Biochemist: The target is a cadherin domain of human cadherin-10: SRSSYLFEVHEDIEVGTIIGTVMARDPDSISSPIRFSLDRHTDLDRIFNIHSGNGSLYTSKPLDRELSQWHNLTVIAAEINNPKETTRVAVFVRILDVNDNAP

The starting binder is an antibody Fv, numbered sequentially along each chain: VH: QITLKESGPTLVKPTQTLTLTCTFSGFSLSTDKVAISWIRQPPGKALEWLALIHYSGRTKNNPSLKSRLTVTKDTSKNQVVLTMTNMDPVDTATYYCARLDSLLYFDYWGQGTLVTVSS VL: DIQMTQSPSSLSTSVGDRVTITCRASQGIGDNLAWYQQKPGKAPKLLIYEASNLESGVASRFSGSGSGTDFTFTISSLQPEDVATYFCQQNHQLPDTFGQGTKLEIK

Predicted starting complex, target first:
């Protein structure tokens, strides 16, 4: 299974834009539903959020490449029927300049 | 068995600097990798988040008060200190410290301390 | 800043009744909402996190629902020990912001 993700996104994306989707599998259950959360200690500025039902990562604030070109996030995937069963997934987000190599 | 307790002056004159200490037990900032926030409640009004300090030492202040607030920690003493400059009667409130869990919800709170600002 | 508006500001009802408190955010906050209970002279206590998750050790008569801008907190059958003020709080964006509270009393 996948323990990390890398997403790249341009600095000027609109707030609320989906950056990428984290998937989690429960090896003990085919139909066990998963709830996604973001470990907020990895995003103290609250720049990102995650859709709890499908794992889609999105922005809550405008991105600022001068502040940080990389964000190292941790996503928590928990089994709804067994919430103490959690998996932590590393997510790296690289912020691209809007006009890299622009004329 | 997790506890937090606020301590400091209960009466402050306008323009003075308030210093409050949050002493906690049953967890460690560094070992448990958590954060502490300061929150206040003026009489009859909503709670207002003031600031946080992360176990890494990073801090965040409410922008409406940012130049007035300083938060520091002493990990050896399990203490977090709030300093708030240029106090005014409108700053009269009960001041709380609270622990932030991994999802940044306030899972444990101190009992609060009322700070009155008057001449 | 995200404004959190609670309704009603106070409520008086009977033991055994169903209690509903609402909270509205000035913009979408997903499910980044918590509910707290504060009894007189006591510290606030976290009841519900992520809009609908019951905190460990909290009675099952408490529940939360909603997403986006409209959220509901419910006590399925009011007990005498539930006399308190209840607050919602968003942590979608800094600064964290709170509803003004709902004071719950028993007739």
């Amino acid at each position: 299974s996948r323990s990390s993700y890398l997403f790249e996104v341009h600095e000027d994306i609109e707030v609320g834009t989906i950056i990428g989707t984290v998937m989690a599998r429960d090896p003990d259950s085919i139909s066990s539903p998963i709830r996604f959360s973001l470990d907020r200690h990895t995003d103290l500025d609250r720049i990102f959020n995650i859709h709890s039902g499908n794992g889609s990562l999105y922005t809550s604030k405008p991105l600022d490449r001068e502040l940080s070109q990389w964000h190292n996030l941790t996503v928590i995937a928990a089994e709804i029927n067994n919430p103490k069963e959690t998996t932590r997934v590393a997510v790296f987000v690289r912020i691209l300049d809007v006009n890299d190599n622009a004329p | 068995q997790i506890t937090l307790k606020e301590s400091g002056p209960t009466l402050v004159k306008p323009t003075q600097t308030l210093t409050l200490t949050c002493t906690f037990s049953g967890f460690s900032l560094s070992t448990d990798k958590v954060a502490i926030s300061w929150i206040r409640q003026p009489p009859g009004k909503a709670l207002e988040w003031l600031a946080l300090i992360h176990y890494s030492g990073r801090t965040k202040n409410n922008p409406s008060l940012k130049s007035r607030l300083t938060v520091t920690k002493d990990t050896s003493k399990n203490q977090v200190v709030l300093t708030m400059t240029n106090m005014d009667p409108v700053d009269t409130a009960t001041y709380y410290c609270a622990r932030l869990d991994s999802l940044l919800y306030f899972d444990y709170w101190g009992q609060g301390t009322l700070v009155t600002v008057s001449s | 800043d995200i404004q959190m508006t609670q309704s009603p500001s106070s409520l008086s009802t009977s033991v055994g009744d169903r209690v509903t408190i609402t909270c509205r955010a000035s913009q979408g906050i997903g499910d980044n909402l918590a509910w707290y209970q504060q009894k007189p002279g006591k510290a606030p206590k976290l009841l519900i996190y992520e809009a609908s998750n019951l905190e460990s050790g909290v009675a099952s008569r408490f529940s939360g629902s909603g997403s986006g801008t409209d959220f509901t907190f419910t006590i399925s059958s009011l007990q005498p020990e539930d006399v308190a003020t209840y607050f919602c709080q968003q942590n979608h964006q800094l600064p964290d912001t709170f509803g003004q509270g709902t004071k719950l009393e028993i007739k």

Where is the site?

Structural biologist: It spans strands, loops and a short helix, including Arg35, Arg40, His41, Leu44, Arg46 and Tyr58. Binder residues carry a VH or VL label; the rest are the target's. All structures and binding effects here are computed, not measured. A mutant replaces the parent only when predicted to bind better.

Biochemist: Weaker or stronger in the model: the binder with VL aspartate 31 to tyrosine?

Structural biologist: Predicted weaker. VL Asp31 forms a salt bridge with Arg35 and a hydrogen bond to Ser52. The mutant has no reliable pose, but losing the charge that pairs with Arg35 is a plausible cause.

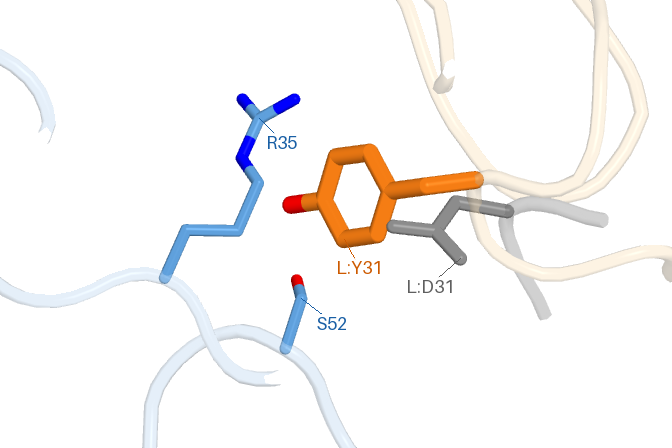
VL aspartate 31 to tyrosine, with the old side chain gray, the new one orange, and target Arg35 and Ser52 blue. Dashes in these pictures mark polar contacts in a single prediction; the text follows the consensus of the predictions, so the two can differ.

Biochemist: Is the VH arginine 58 to lysine mutant predicted to be the better binder?

Structural biologist: No, predicted comparable. Both side chains rest against Leu44. Lysine loses the salt bridge to Asp45, which therefore seems dispensable.

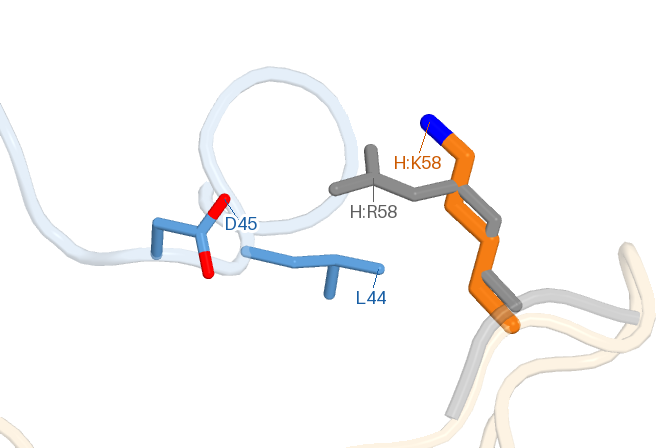
VH arginine 58 to lysine, beside Leu44 and Asp45.

Biochemist: In the model, do VH serine 102 to aspartate, VL glycine 30 to valine and VL glutamine 93 to arginine tighten or loosen the complex?

Structural biologist: They loosen the modelled complex. VH Ser102 shares a backbone hydrogen bond with Arg40, while both VL positions only graze the target. The new pose is uncertain, and no single substitution can be blamed.

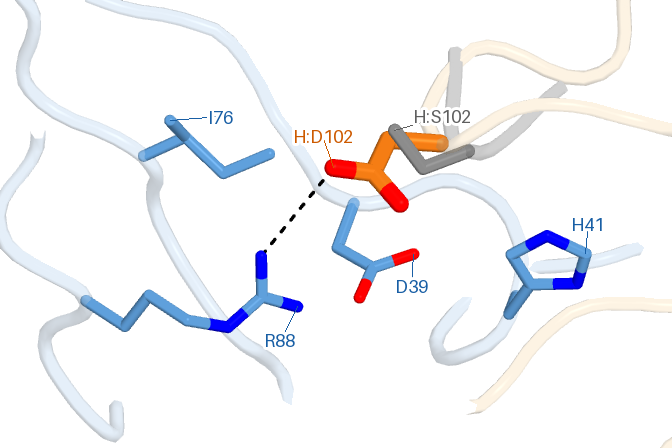
VH serine 102 to aspartate, with Asp39, His41, Ile76 and Arg88.

Biochemist: Is the target predicted to be bound less tightly after VH arginine 58 to asparagine, VH serine 102 to aspartate and VL leucine 94 to threonine?

Structural biologist: Yes, far less tightly in the prediction, with no dependable pose. Shorter side chains may sacrifice the packing of VH Arg58 against Leu44 and VL Leu94 against Arg46.

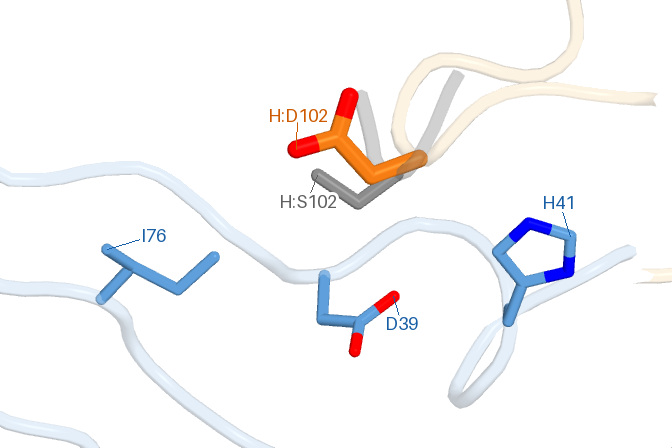
VH serine 102 to aspartate, with Asp39, His41 and Ile76.

Biochemist: By prediction, would VH alanine 35 to valine, VH serine 102 to glutamate and VH leucine 103 to tyrosine make a stronger or weaker candidate?

Structural biologist: Much weaker, the model suggests. VH Ala35 and VH Leu103 make only glancing contacts, and the mutant cannot be placed reliably. All three mutants with an acid at VH 102 fare worse, perhaps through repulsion from nearby Asp39, though none isolates it.

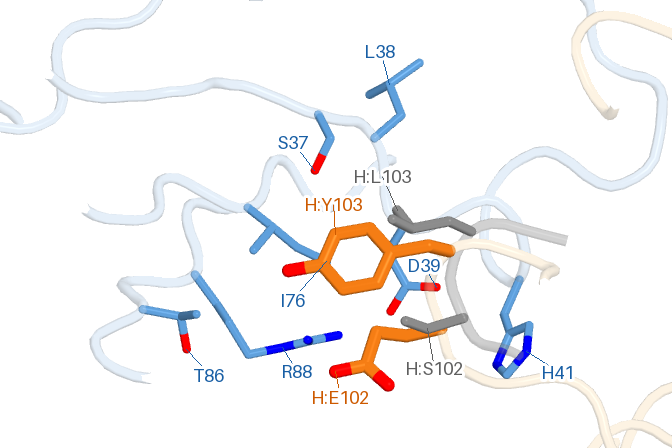
VH serine 102 to glutamate and VH leucine 103 to tyrosine, near Ser37, Asp39 and Ile76.

Biochemist: Predicted weaker or stronger: VH serine 102 to tyrosine, VH leucine 104 to aspartate and VL glycine 30 to valine?

Structural biologist: Predicted stronger, so this becomes the parent. VH Tyr102 trades the backbone bond to Arg40 for packing against Ser37. VH Asp104 keeps leucine's contact with Arg40, adds a salt bridge to it and reaches Arg46. VL Val30 settles against Tyr58.

The pose shifts: VH Tyr55 gains a hydrogen bond to Asp39, while two bonds to His41 and the VH Arg58 salt bridge disappear. Charge pairing and fuller packing probably outweigh those losses, but the credit belongs to the trio.

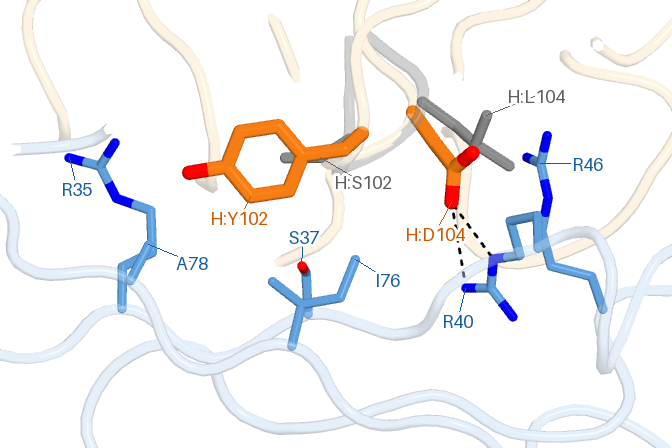
VH serine 102 to tyrosine and VH leucine 104 to aspartate, near Ser37, Arg40 and Arg46, with the old binder overlaid on the new pose.

Biochemist: Is VL glutamine 93 to arginine predicted to improve binding?

Structural biologist: No, predicted comparable. A hydrogen bond to the Ser60 backbone gives way to contact with Lys61, apparently an even exchange.

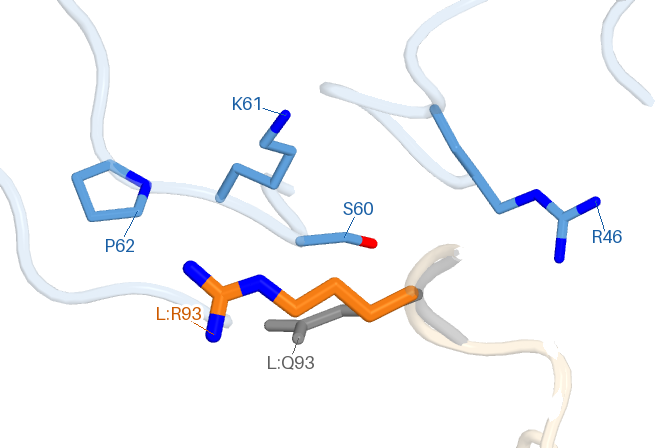
VL glutamine 93 to arginine, beside Ser60 and Lys61.

Biochemist: Does VH serine 56 to arginine tighten or loosen the modelled complex?

Structural biologist: Neither; predicted binding is about the same. Arginine still lies against His41, but serine's hydrogen bond to it goes, as does one from VH His54 to its backbone. The contacts don't explain why that costs so little.

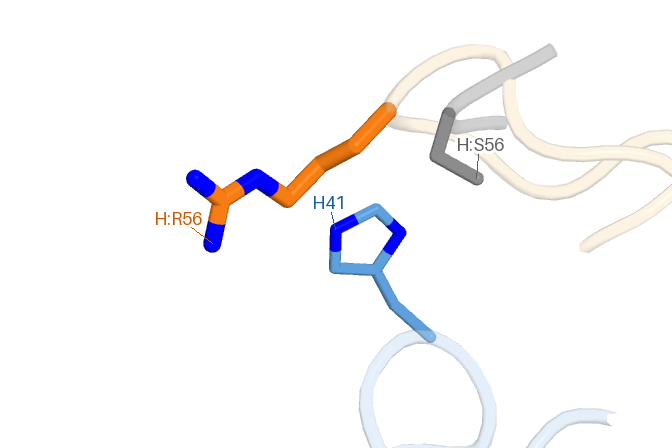
VH serine 56 to arginine, beside His41.

Biochemist: Is the target expected to be held less tightly after VH arginine 58 to glutamate, VH aspartate 104 to glutamate and VL asparagine 91 to glutamate?

Structural biologist: Yes, predicted binding falls sharply. In the parent, VH Arg58 contacts His41 and Leu44, VH Asp104 pairs with Arg40, and the VL Asn91 backbone bonds to Arg46. Without a trustworthy pose the cause is unclear, but simply adding acids seems not to suit this arginine-rich site.

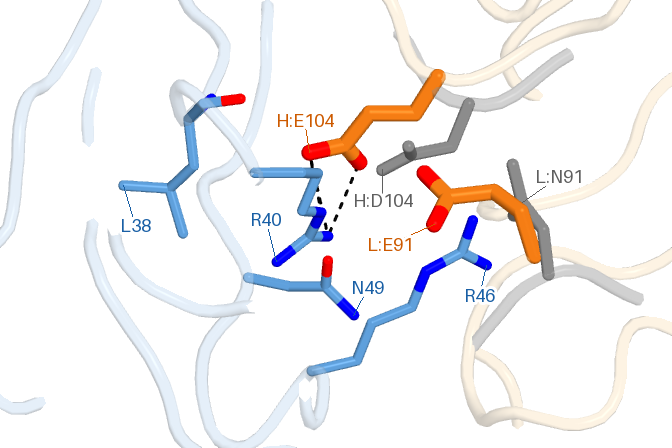
VH aspartate 104 to glutamate and VL asparagine 91 to glutamate, near Arg40 and Arg46.

Biochemist: In the model, would VL tyrosine 49 to glutamine give a stronger or weaker candidate?

Structural biologist: Stronger, by prediction, and it becomes the parent. This framework tyrosine lies against Arg35 and hydrogen-bonds to it, whereas glutamine only brushes it. Those contacts don't account for the gain.

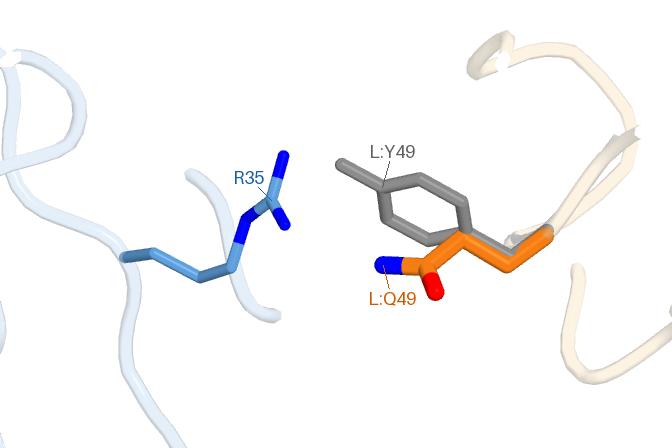
VL tyrosine 49 to glutamine, beside Arg35.

Biochemist: Weaker or stronger, as computed: VL asparagine 32 to methionine?

Structural biologist: Predicted weaker. VL Asn32 hydrogen-bonds to Tyr58; methionine instead leans on the target's Asn49, and VH Leu103 loses contact with Ser37. Packing seems a poor replacement for that polar bond.

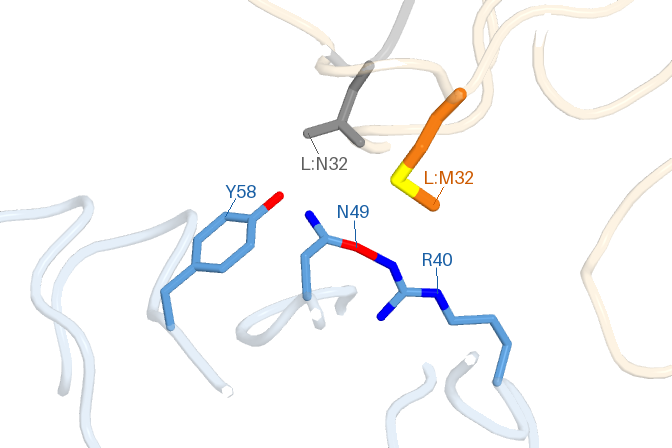
VL asparagine 32 to methionine, with target Arg40, Asn49 and Tyr58.

Biochemist: Is a mutant with VH serine 56 to phenylalanine, VH arginine 58 to lysine and VH aspartate 104 to leucine predicted to bind better?

Structural biologist: No, predicted far worse. The pose moves, and VH positions 56 and 58, both previously bonded to His41, lose steady contact. VH Leu104 touches Arg40, His41 and Leu44 but cannot form a salt bridge. New hydrogen bonds to His41 elsewhere apparently fail to compensate.

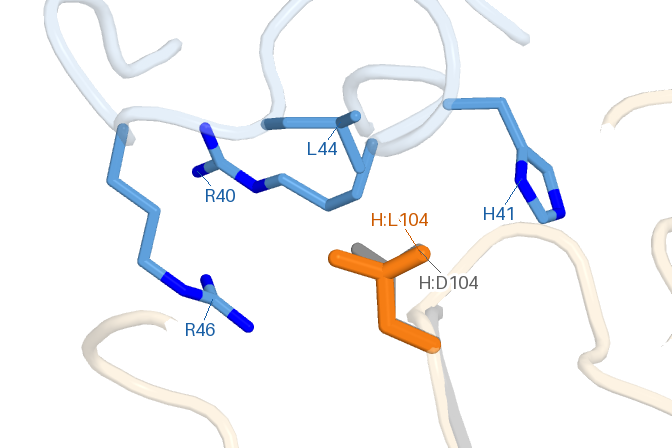
VH aspartate 104 to leucine, near Arg40, His41 and Leu44, with the old binder overlaid on the new pose.

Biochemist: In the model, does VL asparagine 32 to aspartate tighten or loosen the complex?

Structural biologist: It loosens the modelled complex greatly. The hydrogen bond switches from Tyr58 to the target's Asn49, and VH Leu103 loses its packing against Arg35. Both replacements for this asparagine forfeit the Tyr58 bond, suggesting that the neutral amide matters.

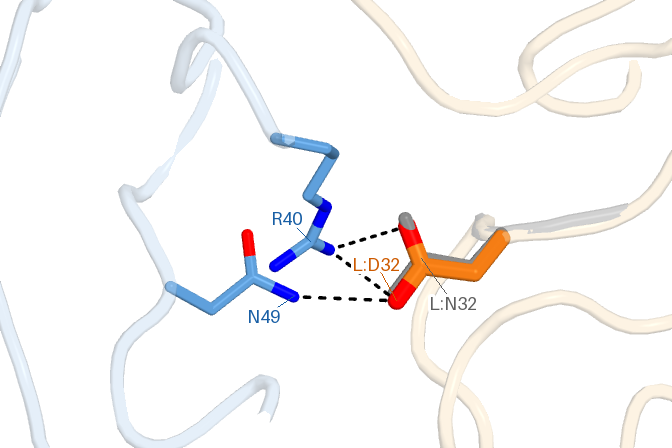
VL asparagine 32 to aspartate, near target Arg40 and Asn49, with the old binder overlaid on the new pose.

Biochemist: Will predicted binding be less tight after VH arginine 58 to serine, VL valine 30 to isoleucine and VL glutamate 50 to leucine?

Structural biologist: Yes, it is expected to be far less tight. VL Ile30 still meets Tyr58, but VH Ser58 lacks the bond to the His41 backbone. VL Leu50 merely touches Ser52, where glutamate hydrogen-bonds to it and pairs with Arg35. These polar losses may add up.

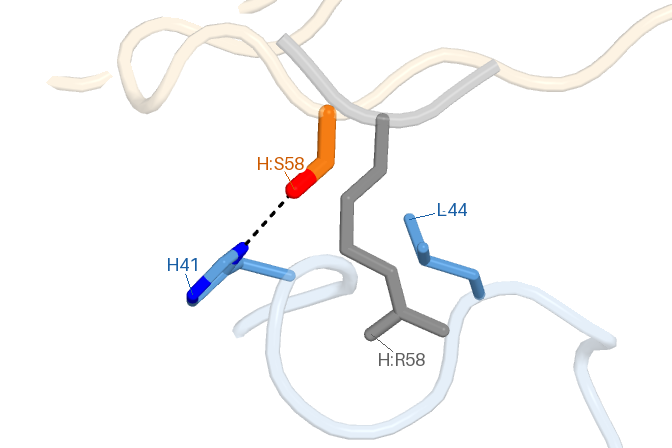
VH arginine 58 to serine, beside His41 and Leu44.

Biochemist: As modelled, would VL aspartate 96 to arginine make a stronger or weaker candidate?

Structural biologist: Far weaker, the prediction says. The salt bridge to Arg46 vanishes, the new arginine contacts Leu44, and the pose shifts, losing hydrogen bonds to Asp39 and His41. Reversing the charge probably turns attraction to Arg46 into repulsion.

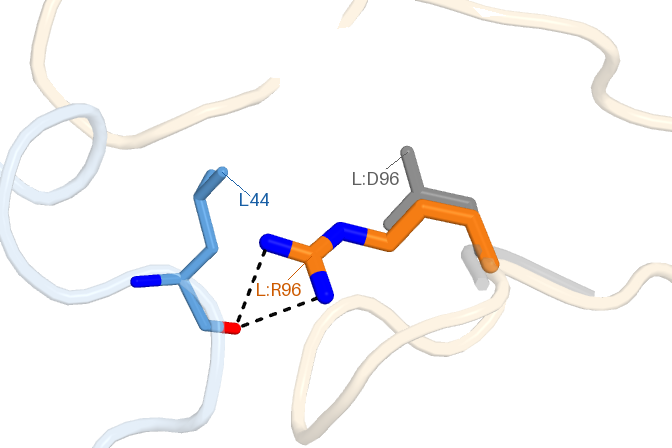
VL aspartate 96 to arginine, near Leu44, with the old binder overlaid on the new pose.

Biochemist: Weaker or stronger in the model: VH leucine 103 to threonine?

Structural biologist: Predicted stronger, making this the parent. Threonine keeps leucine's packing against Arg35 but not Ser37. Neighbouring VH Tyr102 gains a backbone hydrogen bond to Ser37 and contact with Ile76, and VH Tyr55 bonds to His41, though VH Asp104 loses its packing against Arg46. The smaller side chain may let the loop seat better.

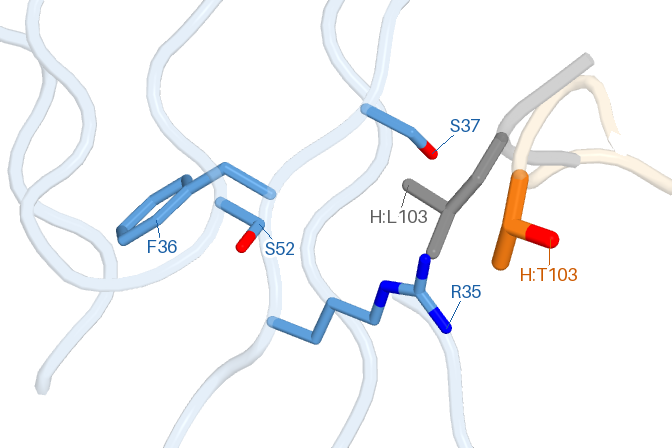
VH leucine 103 to threonine, with Arg35, Phe36, Ser37 and Ser52.

Biochemist: Are VH lysine 33 to glycine, VH serine 56 to aspartate and VH glycine 57 to aspartate predicted to give a better binder?

Structural biologist: No, predicted much worse. VH Gly33 loses lysine's packing against Arg88, VH Asp56 loses serine's hydrogen bond to His41, and VH 57 makes no lasting contact either way. Both the lost contacts and the more negative charge could contribute.

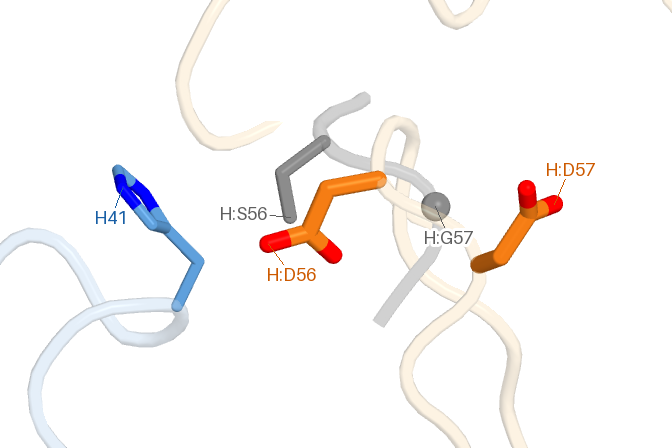
VH serine 56 to aspartate and VH glycine 57 to aspartate, with His41.

Biochemist: Which design is best overall?

Structural biologist: The one carrying VH Tyr102, VH Thr103, VH Asp104, VL Val30 and VL Gln49. It has a confidently modelled interface and is predicted to bind far better than the start: VH: QITLKESGPTLVKPTQTLTLTCTFSGFSLSTDKVAISWIRQPPGKALEWLALIHYSGRTKNNPSLKSRLTVTKDTSKNQVVLTMTNMDPVDTATYYCARLDYTDYFDYWGQGTLVTVSS VL: DIQMTQSPSSLSTSVGDRVTITCRASQGIVDNLAWYQQKPGKAPKLLIQEASNLESGVASRFSGSGSGTDFTFTISSLQPEDVATYFCQQNHQLPDTFGQGTKLEIK

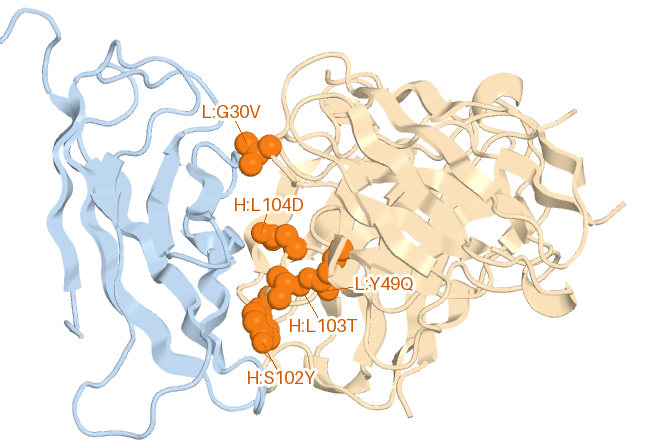
The final complex, with the target pale blue, the binder pale orange and substituted side chains as orange spheres.

Biochemist: What does this target want from a binder?

Structural biologist: The predictions favor precisely placed acids facing its arginines: VL Glu50 at Arg35, VH Asp104 at Arg40 and VL Asp96 at Arg46, with VL Asp31 retained. They favor neutral amides at VL 32 and VL 49, which hydrogen-bond to Tyr58 and Arg35 in the final design, and compact threonine at VH 103. Aromatic VH Tyr102 covers Ile76 and Ala78, and hydrophobic VL Val30 meets Tyr58, though neither substitution is assessed alone. VH Tyr55, VH Ser56 and VH Arg58 supply hydrogen bonds around His41, with some tolerance at the latter two.

The predictions argue against reversing the charge at VL 96, replacing VL Asn32 and, less certainly, putting acids at VH 102 or VH 56 to 58.